# Substitutions at the interface of a nanobody with an Actinomycetota protein

The starting design was a nanobody modelled against an unannotated protein from Actinomycetota. All structures and binding effects described here were inferred by computation, not observed in experiments.

Target sequence: MHDFYIMCFMSSFLESSEDLPSWTFFSNHAHVLVCVAKQPDMRLGDIARRVGIRERTVHRIIQDLSESGYITILKDGRNNVYEVNLNRPLRHPLESDHDIRAVISPLLKKSKSS

Starting nanobody, numbered sequentially like the target: EVQLVESGGGVVQPGGSLRLSCAASGSLGSLEGVYWYRQAAGIERELIATINSFGYPYYVDSVKGRFTISRDNSENTMYLQMNSLRAEDTGLYYCAAYRTTRGGNLYYWGQGTLVTVSS

Predicted structure:
């Protein structure tokens, strides 16, 4: 067995099992906000795949964000369309002097080309 | 108080183009998003396009690829470029927007501008 086959197999296995880091600086609530800000009609399954969590968890996070006023859900018959409300204060006492805008805006700004 | 005023509606033949404008005037706070809605006779008002403060758009399938929502960077004006118009696009087009306050969301609506697509 050549080292190429072992390395290729290991790379594929590791990529599928470790595509996301074990921890991140931002919560999954922030990750869901980024998703729906970039694609306002993103389906729950696609959000789940991009964030790396179960669809049921995405549904719970969407409820949390809506109930706290960070998103508004427009009913478009069968589809949800999301609005992100950036003027809402952050929730933790260490963060409460700032709005969610301070955290999310740097992640949403489009990169300049090359 | 924010007021939204649409303009640019009119009569156009099928396959033609129109550009609608939505000018915001009055006292402005932070506007989080802008919408275009349309209403055909006998039908409920439908959302057709949005653009958020970061420039990420949404379009319903029926207008995707034909309509483009945009903003003039130096003005309080949003646009809806409508290309390849069809008879089914006939209706009253509304600009809408919202902002978030500590007491809840405030929604603003224009009066609408009529678009007629006919031979």
């Amino acid at each position: 067995m050549h080292d190429f086959y072992i390395m290729c197999f290991m790379s594929s296995f590791l990529e599928s099992s470790e595509d996301l880091p074990s921890w991140t600086f931002f919560s999954n609530h922030a990750h869901v906000l980024v998703c729906v800000a970039k694609q306002p009609d993103m389906r729950l399954g696609d959000i789940a795949r991009r964030v790396g969590i179960r669809e049921r968890t995405v549904h719970r996070i969407i409820q949390d964000l809506s109930e706290s006023g960070y998103i508004t859900i427009l009913k478009d018959g069968r589809n949800n369309v999301y609005e992100v409300n950036l003027n809402r204060p952050l929730r933790h006492p260490l963060e409460s002097d700032h709005d969610i805008r301070a955290v999310i805006s740097p992640l949403l700004k489009k990169s300049k080309s090359s | 108080e924010v007021q939204l005023v649409e303009s640019g509606g009119g009569v156009v033949q099928p396959g033609g183009s129109l550009r609608l404008s939505c000018a915001a005037s009055g006292s402005l706070g932070s506007l989080e998003g802008v919408y275009w809605y349309r209403q055909a006779a006998g039908i409920e008002r439908e959302l057709i396009a949005t653009i958020n403060s970061f420039g990420y758009p949404y379009y319903v399938d029926s207008v995707k690829g034909r309509f483009t929502i945009s903003r003039d960077n130096s003005e309080n004006t949003m646009y809806l470029q409508m290309n390849s118009l069809r008879a089914e696009d006939t209706g009253l087009y509304y600009c809408a927007a919202y902002r978030t306050t500590r007491g809840g969301n405030l929604y603003y609506w224009g009066q609408g501008t009529l678009v007629t697509v006919s031979s």

All three complementarity-determining regions (CDRs) met the target. In CDR1, Glu32 reached the target's Leu86, Asn87 and Arg101, while Tyr35 lay across its strand residues Leu74 and Glu83. CDR2 set Phe54 and Tyr56 against a largely helical surface and Tyr58 beside the target's Pro40 loop. CDR3 followed the target from Glu83 to Arg88, where a strand gives way to a loop. This design was the first parent sequence, the best design so far against which a variant was judged.

## Trial 1: Phe54His/Arg102Leu

Binder Phe54 rested against target Leu86, Ser105 and Leu108, while binder Arg102 grazed target Arg88 and Pro89. Given Phe54His/Arg102Leu, the variant was expected to fall short of the parent sequence in binding. It could not be placed reliably on the target. Polar histidine may have suited the leucines poorly, but the effects of the two substitutions could not be separated.

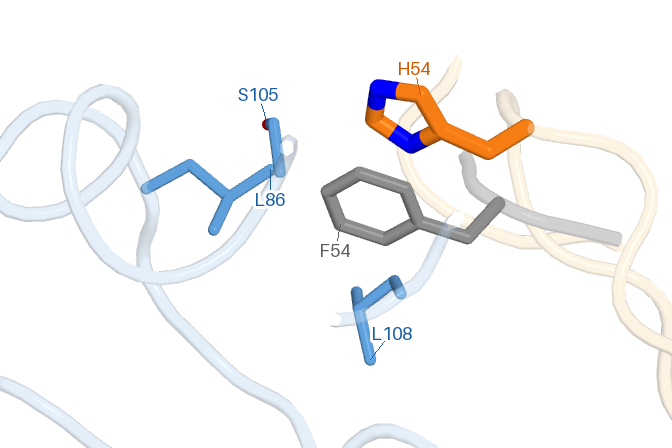
Phe54His beside target Leu86, Ser105 and Leu108, with the old side chain gray, the new one orange and target residues blue. Dashes in these pictures mark polar contacts in a single prediction; a bond that most other predictions lack is treated as absent in the text.

## Trial 2: Gly33Asn

Gly33, in CDR1, had no consistent contact with the target. With Gly33Asn applied, predicted binding stayed about flat, and the substitution was not kept. The asparagine brushed target Glu83, while binder Tyr35, Thr100 and Asn105 lost their respective contacts with target Leu74, Asn85 and Thr72, apparently at little net cost.

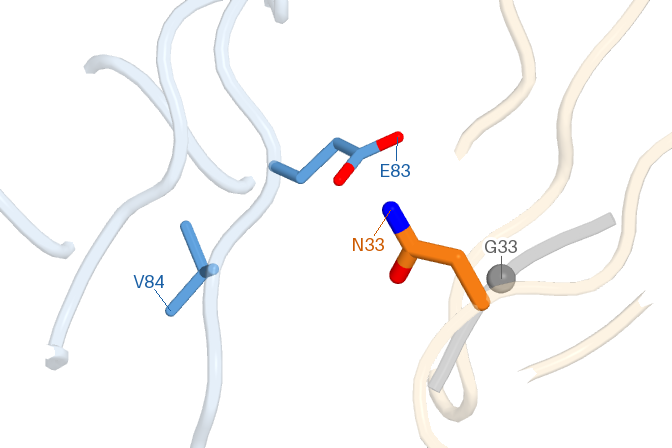
Gly33Asn beside target Glu83 and Val84.

## Trial 3: Glu32Arg/Tyr58Asn

Binder Glu32 touched target Leu86, hydrogen-bonded to Asn87 and formed a salt bridge with Arg101. Binder Tyr58 covered target Pro40, Asp41 and Val81 and hydrogen-bonded to Asp76. The computed affinity of Glu32Arg/Tyr58Asn came out behind that of the parent sequence. No dependable binding geometry emerged. Repulsion from Arg101 and loss of the aromatic ring were both plausible causes.

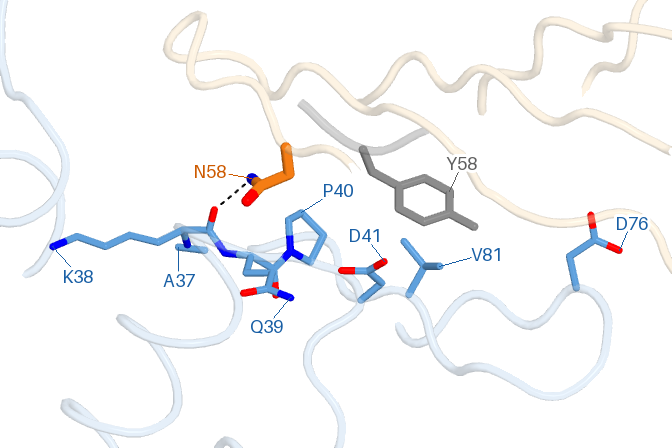
Tyr58Asn among target residues including Pro40, Asp41, Asp76 and Val81.

## Trial 4: Asn52Tyr

Asn52, in CDR2, made a hydrogen bond to the backbone of target Ala37. The Asn52Tyr form was predicted to perform worse than the parent sequence. Its position on the target was uncertain, but a bulky ring probably fitted poorly where a short amide had reached the main chain.

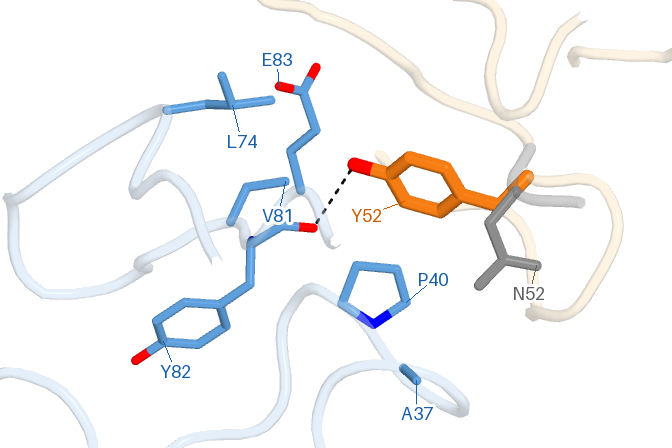
Asn52Tyr among target residues including Ala37, Pro40, Val81 and Glu83.

## Trial 5: Asn105Ser

Asn105, in CDR3, hydrogen-bonded to target Thr72. Given Asn105Ser, the variant was expected to roughly equal the parent sequence in binding, and it was set aside. The shorter serine found no lasting contact, but binder Tyr98 gained a hydrogen bond to Thr72, which may have compensated.

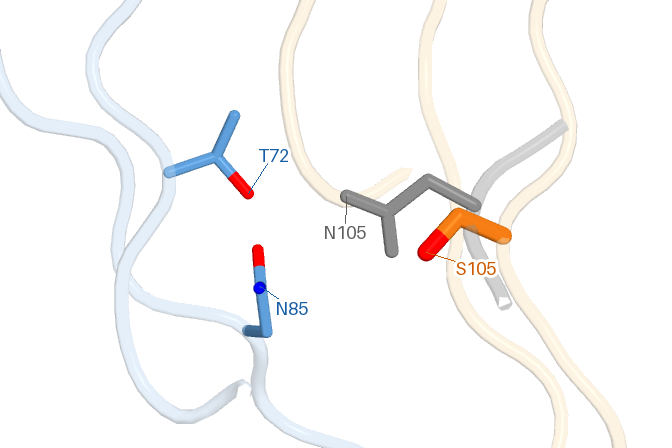
Asn105Ser beside target Thr72 and Asn85.

## Trial 6: Tyr35Glu/Asn52Glu

Binder Tyr35 lay against target Leu74 and Glu83, hydrogen-bonding to the latter, and binder Asn52 bonded to the backbone of target Ala37. When Tyr35Glu/Asn52Glu was applied, predicted binding went down. The modelled complex was too uncertain to assign contacts. Added negative charge near Glu83 could have been unfavorable, as could the loss of either original side chain.

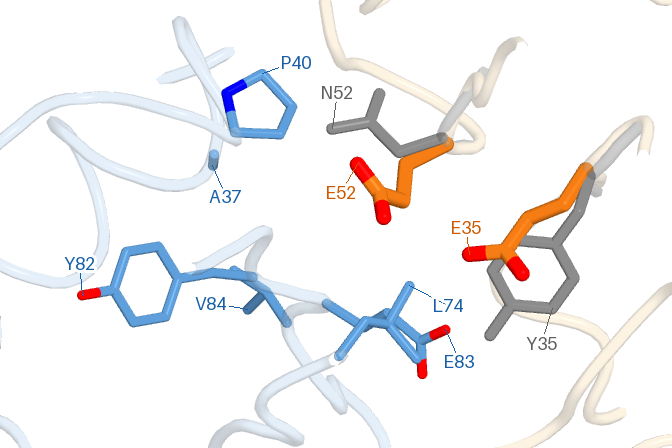
Tyr35Glu/Asn52Glu laid onto the parent sequence's pose, near target Ala37, Leu74 and Glu83.

## Trial 7: Tyr56Phe

Binder Tyr56 contacted target Ala37, Lys38, Leu108 and Lys110 and hydrogen-bonded to the Leu108 backbone. The modelled affinity of Tyr56Phe came out about even with that of the parent sequence, so tyrosine stayed. Phenylalanine, lacking the hydroxyl, kept only the packing against Lys38. The lost contacts seemed to contribute little, perhaps because water could satisfy that backbone equally well.

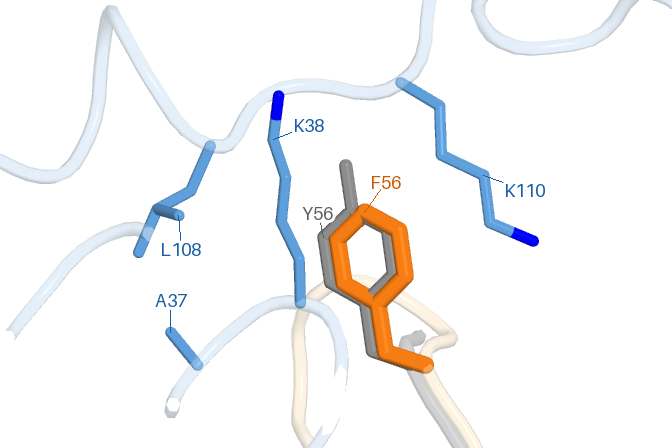
Tyr56Phe beside target Ala37, Lys38, Leu108 and Lys110.

## Trial 8: Glu32Met

Glu32Met removed the binder carboxylate that engaged target Asn87 and Arg101, next to Leu86. This form was predicted to bind less well than the parent sequence. Its placement was unresolved. Methionine has a similar reach to glutamate but cannot form a salt bridge, which suggested that filling the space was not enough.

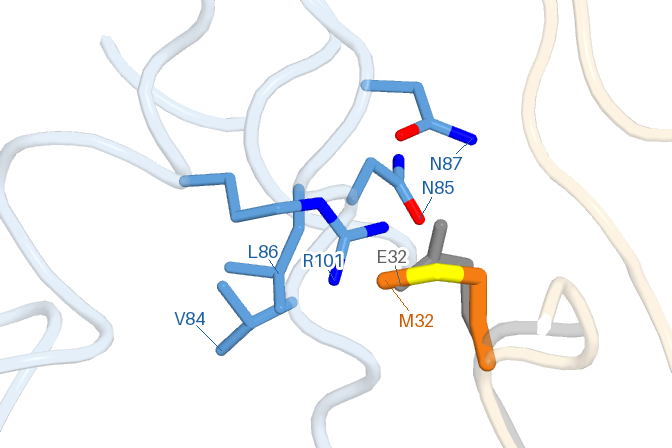
Glu32Met among target residues including Leu86, Asn87 and Arg101.

## Trial 9: Thr100Val

Thr100, in CDR3, sat against the target's loop residues Asn85, Asn87 and Arg88. Given Thr100Val, binding was expected to fall short of that of the parent sequence. No trustworthy pose was obtained. Valine nearly matches threonine in shape but has a methyl in place of the hydroxyl, so this polar loop probably favored a hydrogen-bonding partner.

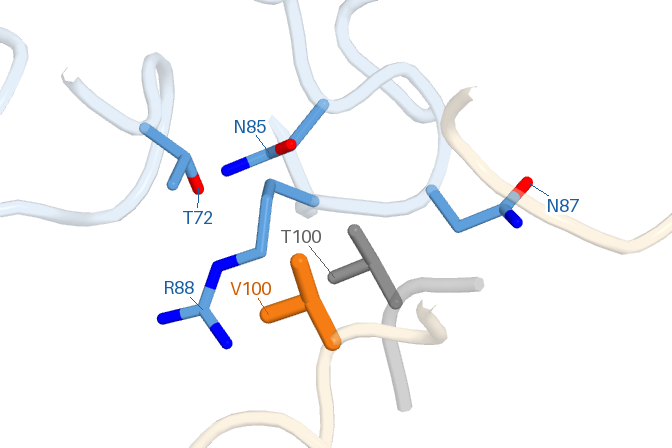
Thr100Val beside target Thr72, Asn85, Asn87 and Arg88.

## Trial 10: Ser53Glu

Ser53, in CDR2, made only glancing contact with target Leu86. With Ser53Glu applied, predicted binding went up, and the variant became the parent sequence. Glu53 formed a salt bridge with target Arg101, already a partner of binder Glu32. The longer, acidic side chain probably helped by bringing a nearly idle position within reach of that positive charge.

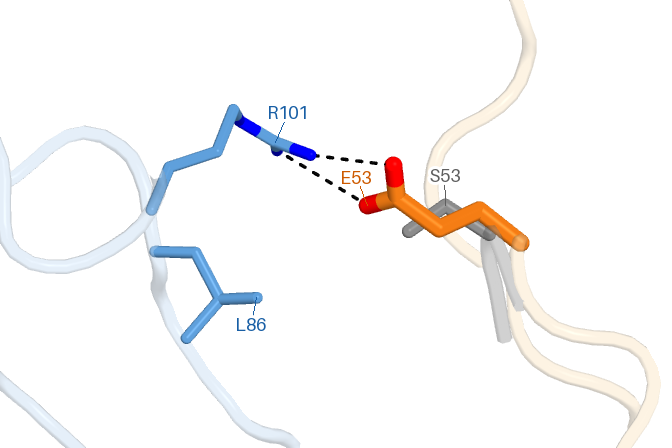
Ser53Glu beside target Leu86 and Arg101.

## Trial 11: Phe54Trp/Gly103Asn

Binder Phe54 occupied the patch formed by target Leu86, Ser105 and Leu108, and Gly103 in CDR3 skimmed target Arg88. The computed affinity of Phe54Trp/Gly103Asn came out far behind that of the parent sequence. The variant had no well-defined placement. The larger indole may have crowded the patch, or CDR3 may have needed glycine's flexibility.

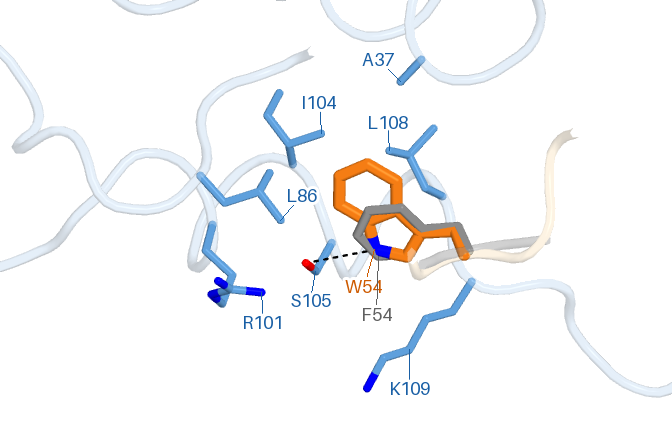
Phe54Trp among target residues including Leu86, Ile104, Ser105 and Leu108.

## Trial 12: Phe54His/Tyr107Gln

Phe54His/Tyr107Gln altered both the binder ring lying against target Leu86, Ser105 and Leu108 and a CDR3 tyrosine that hydrogen-bonded to target Glu83. This form was predicted to perform far worse than the parent sequence. Its contacts could not be established. Weaker hydrophobic packing and a lost bond to Glu83 were both possible, and neither substitution was tested alone.

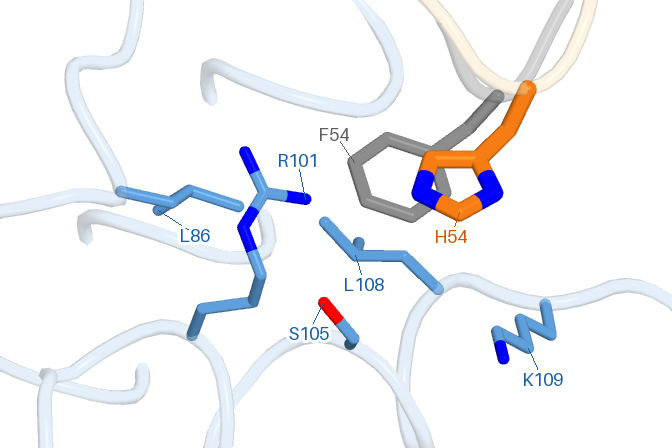
Phe54His, with the variant laid onto the parent sequence's pose, near target Leu86, Ser105 and Leu108.

## Trial 13: Glu32Asp/Tyr107Arg

Binder Glu32 linked target Asn87 and Arg101, and binder Tyr107 hydrogen-bonded to target Glu83. Given Glu32Asp/Tyr107Arg, the variant was expected to bind more weakly than the parent sequence. Asp32 kept the salt bridge to Arg101 but lost the bond to Asn87, while binder Arg107 and Arg102 gained salt bridges with target Glu83 and Asp99, respectively. The added charge pairs apparently did not make up for the shorter acid, the missing ring, or both.

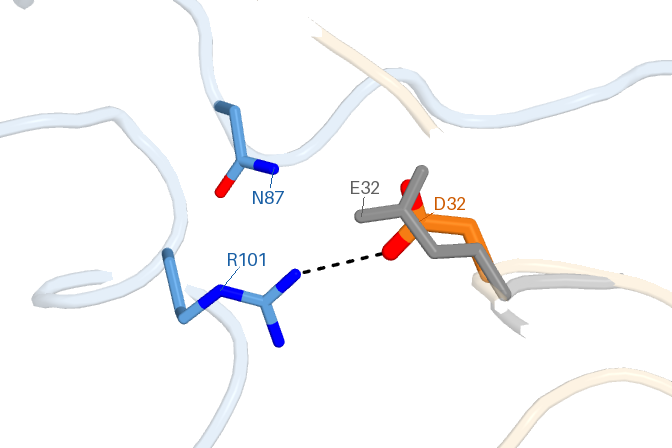
Glu32Asp beside target Asn87 and Arg101.

## Trial 14: Tyr58Asn

Binder Tyr58 still spanned target Pro40, Asp41 and Val81 and hydrogen-bonded to Asp76. When Tyr58Asn was applied alone, predicted binding dropped sharply. The nanobody could not be positioned with confidence. A small amide probably could not replace the broad surface that the ring offered to proline and valine.

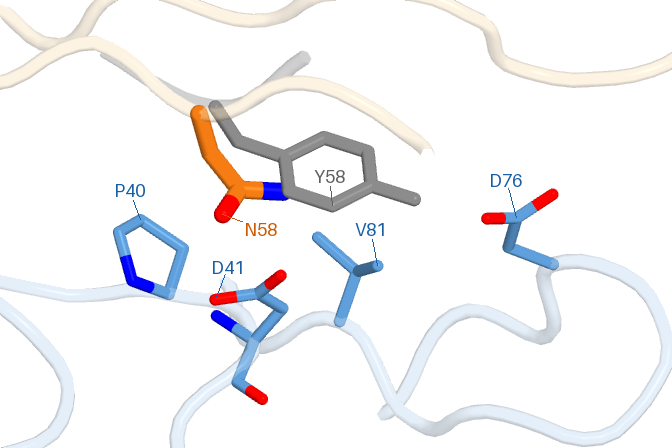
Tyr58Asn beside target Pro40, Asp41, Asp76 and Val81.

## Trial 15: Thr100Ser

Binder Thr100 now rested on target Asn85 and hydrogen-bonded to Asn87. The computed affinity of Thr100Ser came out far ahead, and this variant replaced the parent sequence. Serine kept the Asn85 contact, bonded to the backbones of target Leu86 and Asn87, and also engaged Asn87 through its own backbone. Binder Arg102 gained packing against target Pro89. Removing the methyl while keeping the hydroxyl probably let the loops fit more closely, a reading consistent with the valine result.

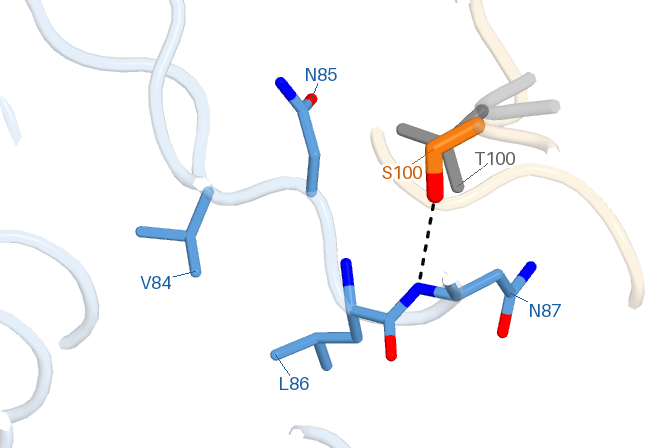
Thr100Ser beside target Val84, Asn85, Leu86 and Asn87.

## Trial 16: Glu32Leu

In the new parent sequence, Glu32 hydrogen-bonded to target Asn87 and the backbone of Leu86. The Glu32Leu form was predicted to perform worse. Leucine only brushed target Asn85, Asn87 and Arg101, and binder Ser100 lost its hydrogen bonds to the target loop, although binder Leu47 gained contact with target Leu74. The glutamate thus appeared to support a polar network extending beyond its own bonds.

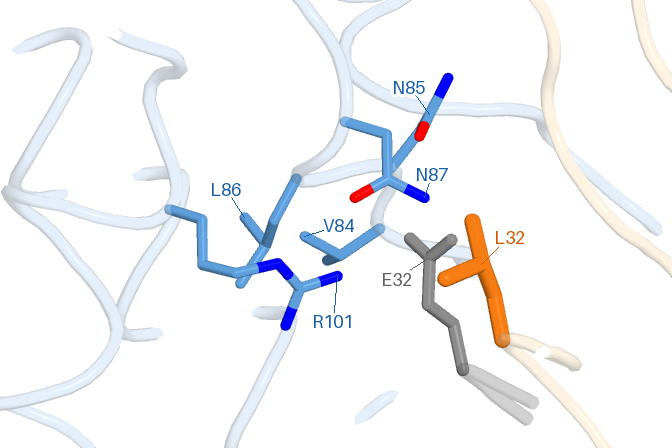
Glu32Leu among target residues including Asn85, Leu86, Asn87 and Arg101.

## Trial 17: Gly33Asn/Tyr98His

Binder Gly33 still lacked a stable contact, while Tyr98 in CDR3 leaned on target Glu83 and bonded to the Val84 backbone. Given Gly33Asn/Tyr98His, the variant was expected to surpass the parent sequence in binding, and both substitutions were kept. His98 stayed against Glu83 and hydrogen-bonded to target Asn85, while Asn33 lightly touched Glu83 and Val84. Binder Tyr107 took over from Tyr35 in packing against Glu83. The new hydrogen bond may have helped, but Gly33Asn had been neutral only in an earlier background, so the gain belonged to the pair.

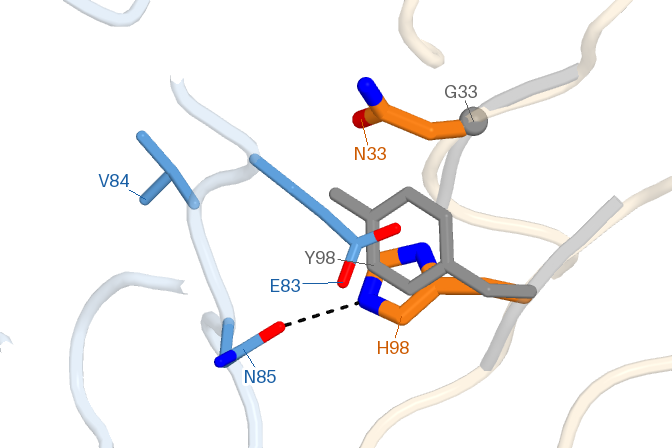
Gly33Asn/Tyr98His beside target Glu83, Val84 and Asn85.

## Gly33Asn/Ser53Glu/Tyr98His/Thr100Ser

The best design overall carried Gly33Asn/Ser53Glu/Tyr98His/Thr100Ser. Its interface was modelled with confidence, and it was predicted to bind far better than the starting design.

Final sequence: EVQLVESGGGVVQPGGSLRLSCAASGSLGSLENVYWYRQAAGIERELIATINEFGYPYYVDSVKGRFTISRDNSENTMYLQMNSLRAEDTGLYYCAAHRSTRGGNLYYWGQGTLVTVSS

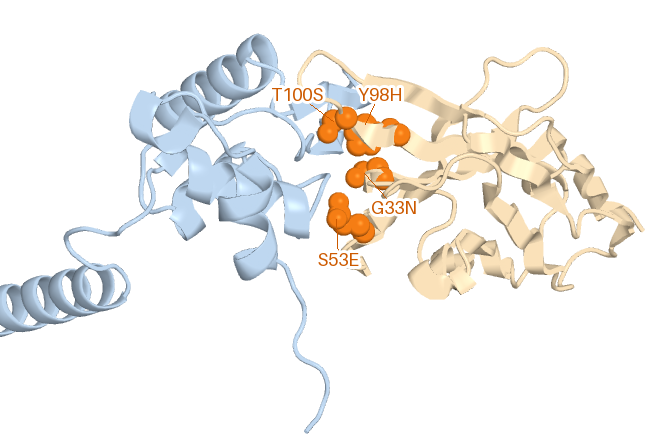
The final complex, with the target pale blue, the binder pale orange and side chains that differ from the start as orange spheres.

The predictions favored a close polar fit to the target's Asn85 to Arg88 loop and acidic partners for its Arg101. On the binder, this meant serine at position 100 and glutamates at 32 and 53. Histidine at 98, together with asparagine at 33, suited the neighboring strand.

They also favored aromatic packing, most clearly from binder Tyr58 against target Pro40 and Val81. Binder Phe54 on the leucine patch, and Tyr35 and Tyr107 at target Glu83, appeared worth keeping, although each was changed only in combination. Binder position 56 tolerated phenylalanine, and 105 tolerated serine.

The binder changes to avoid, by these predictions, were a hydrophobic residue at 32 or 100, a bulky replacement for the compact Asn52, and loss of the ring at 58. Extra salt bridges did not by themselves ensure better predicted binding.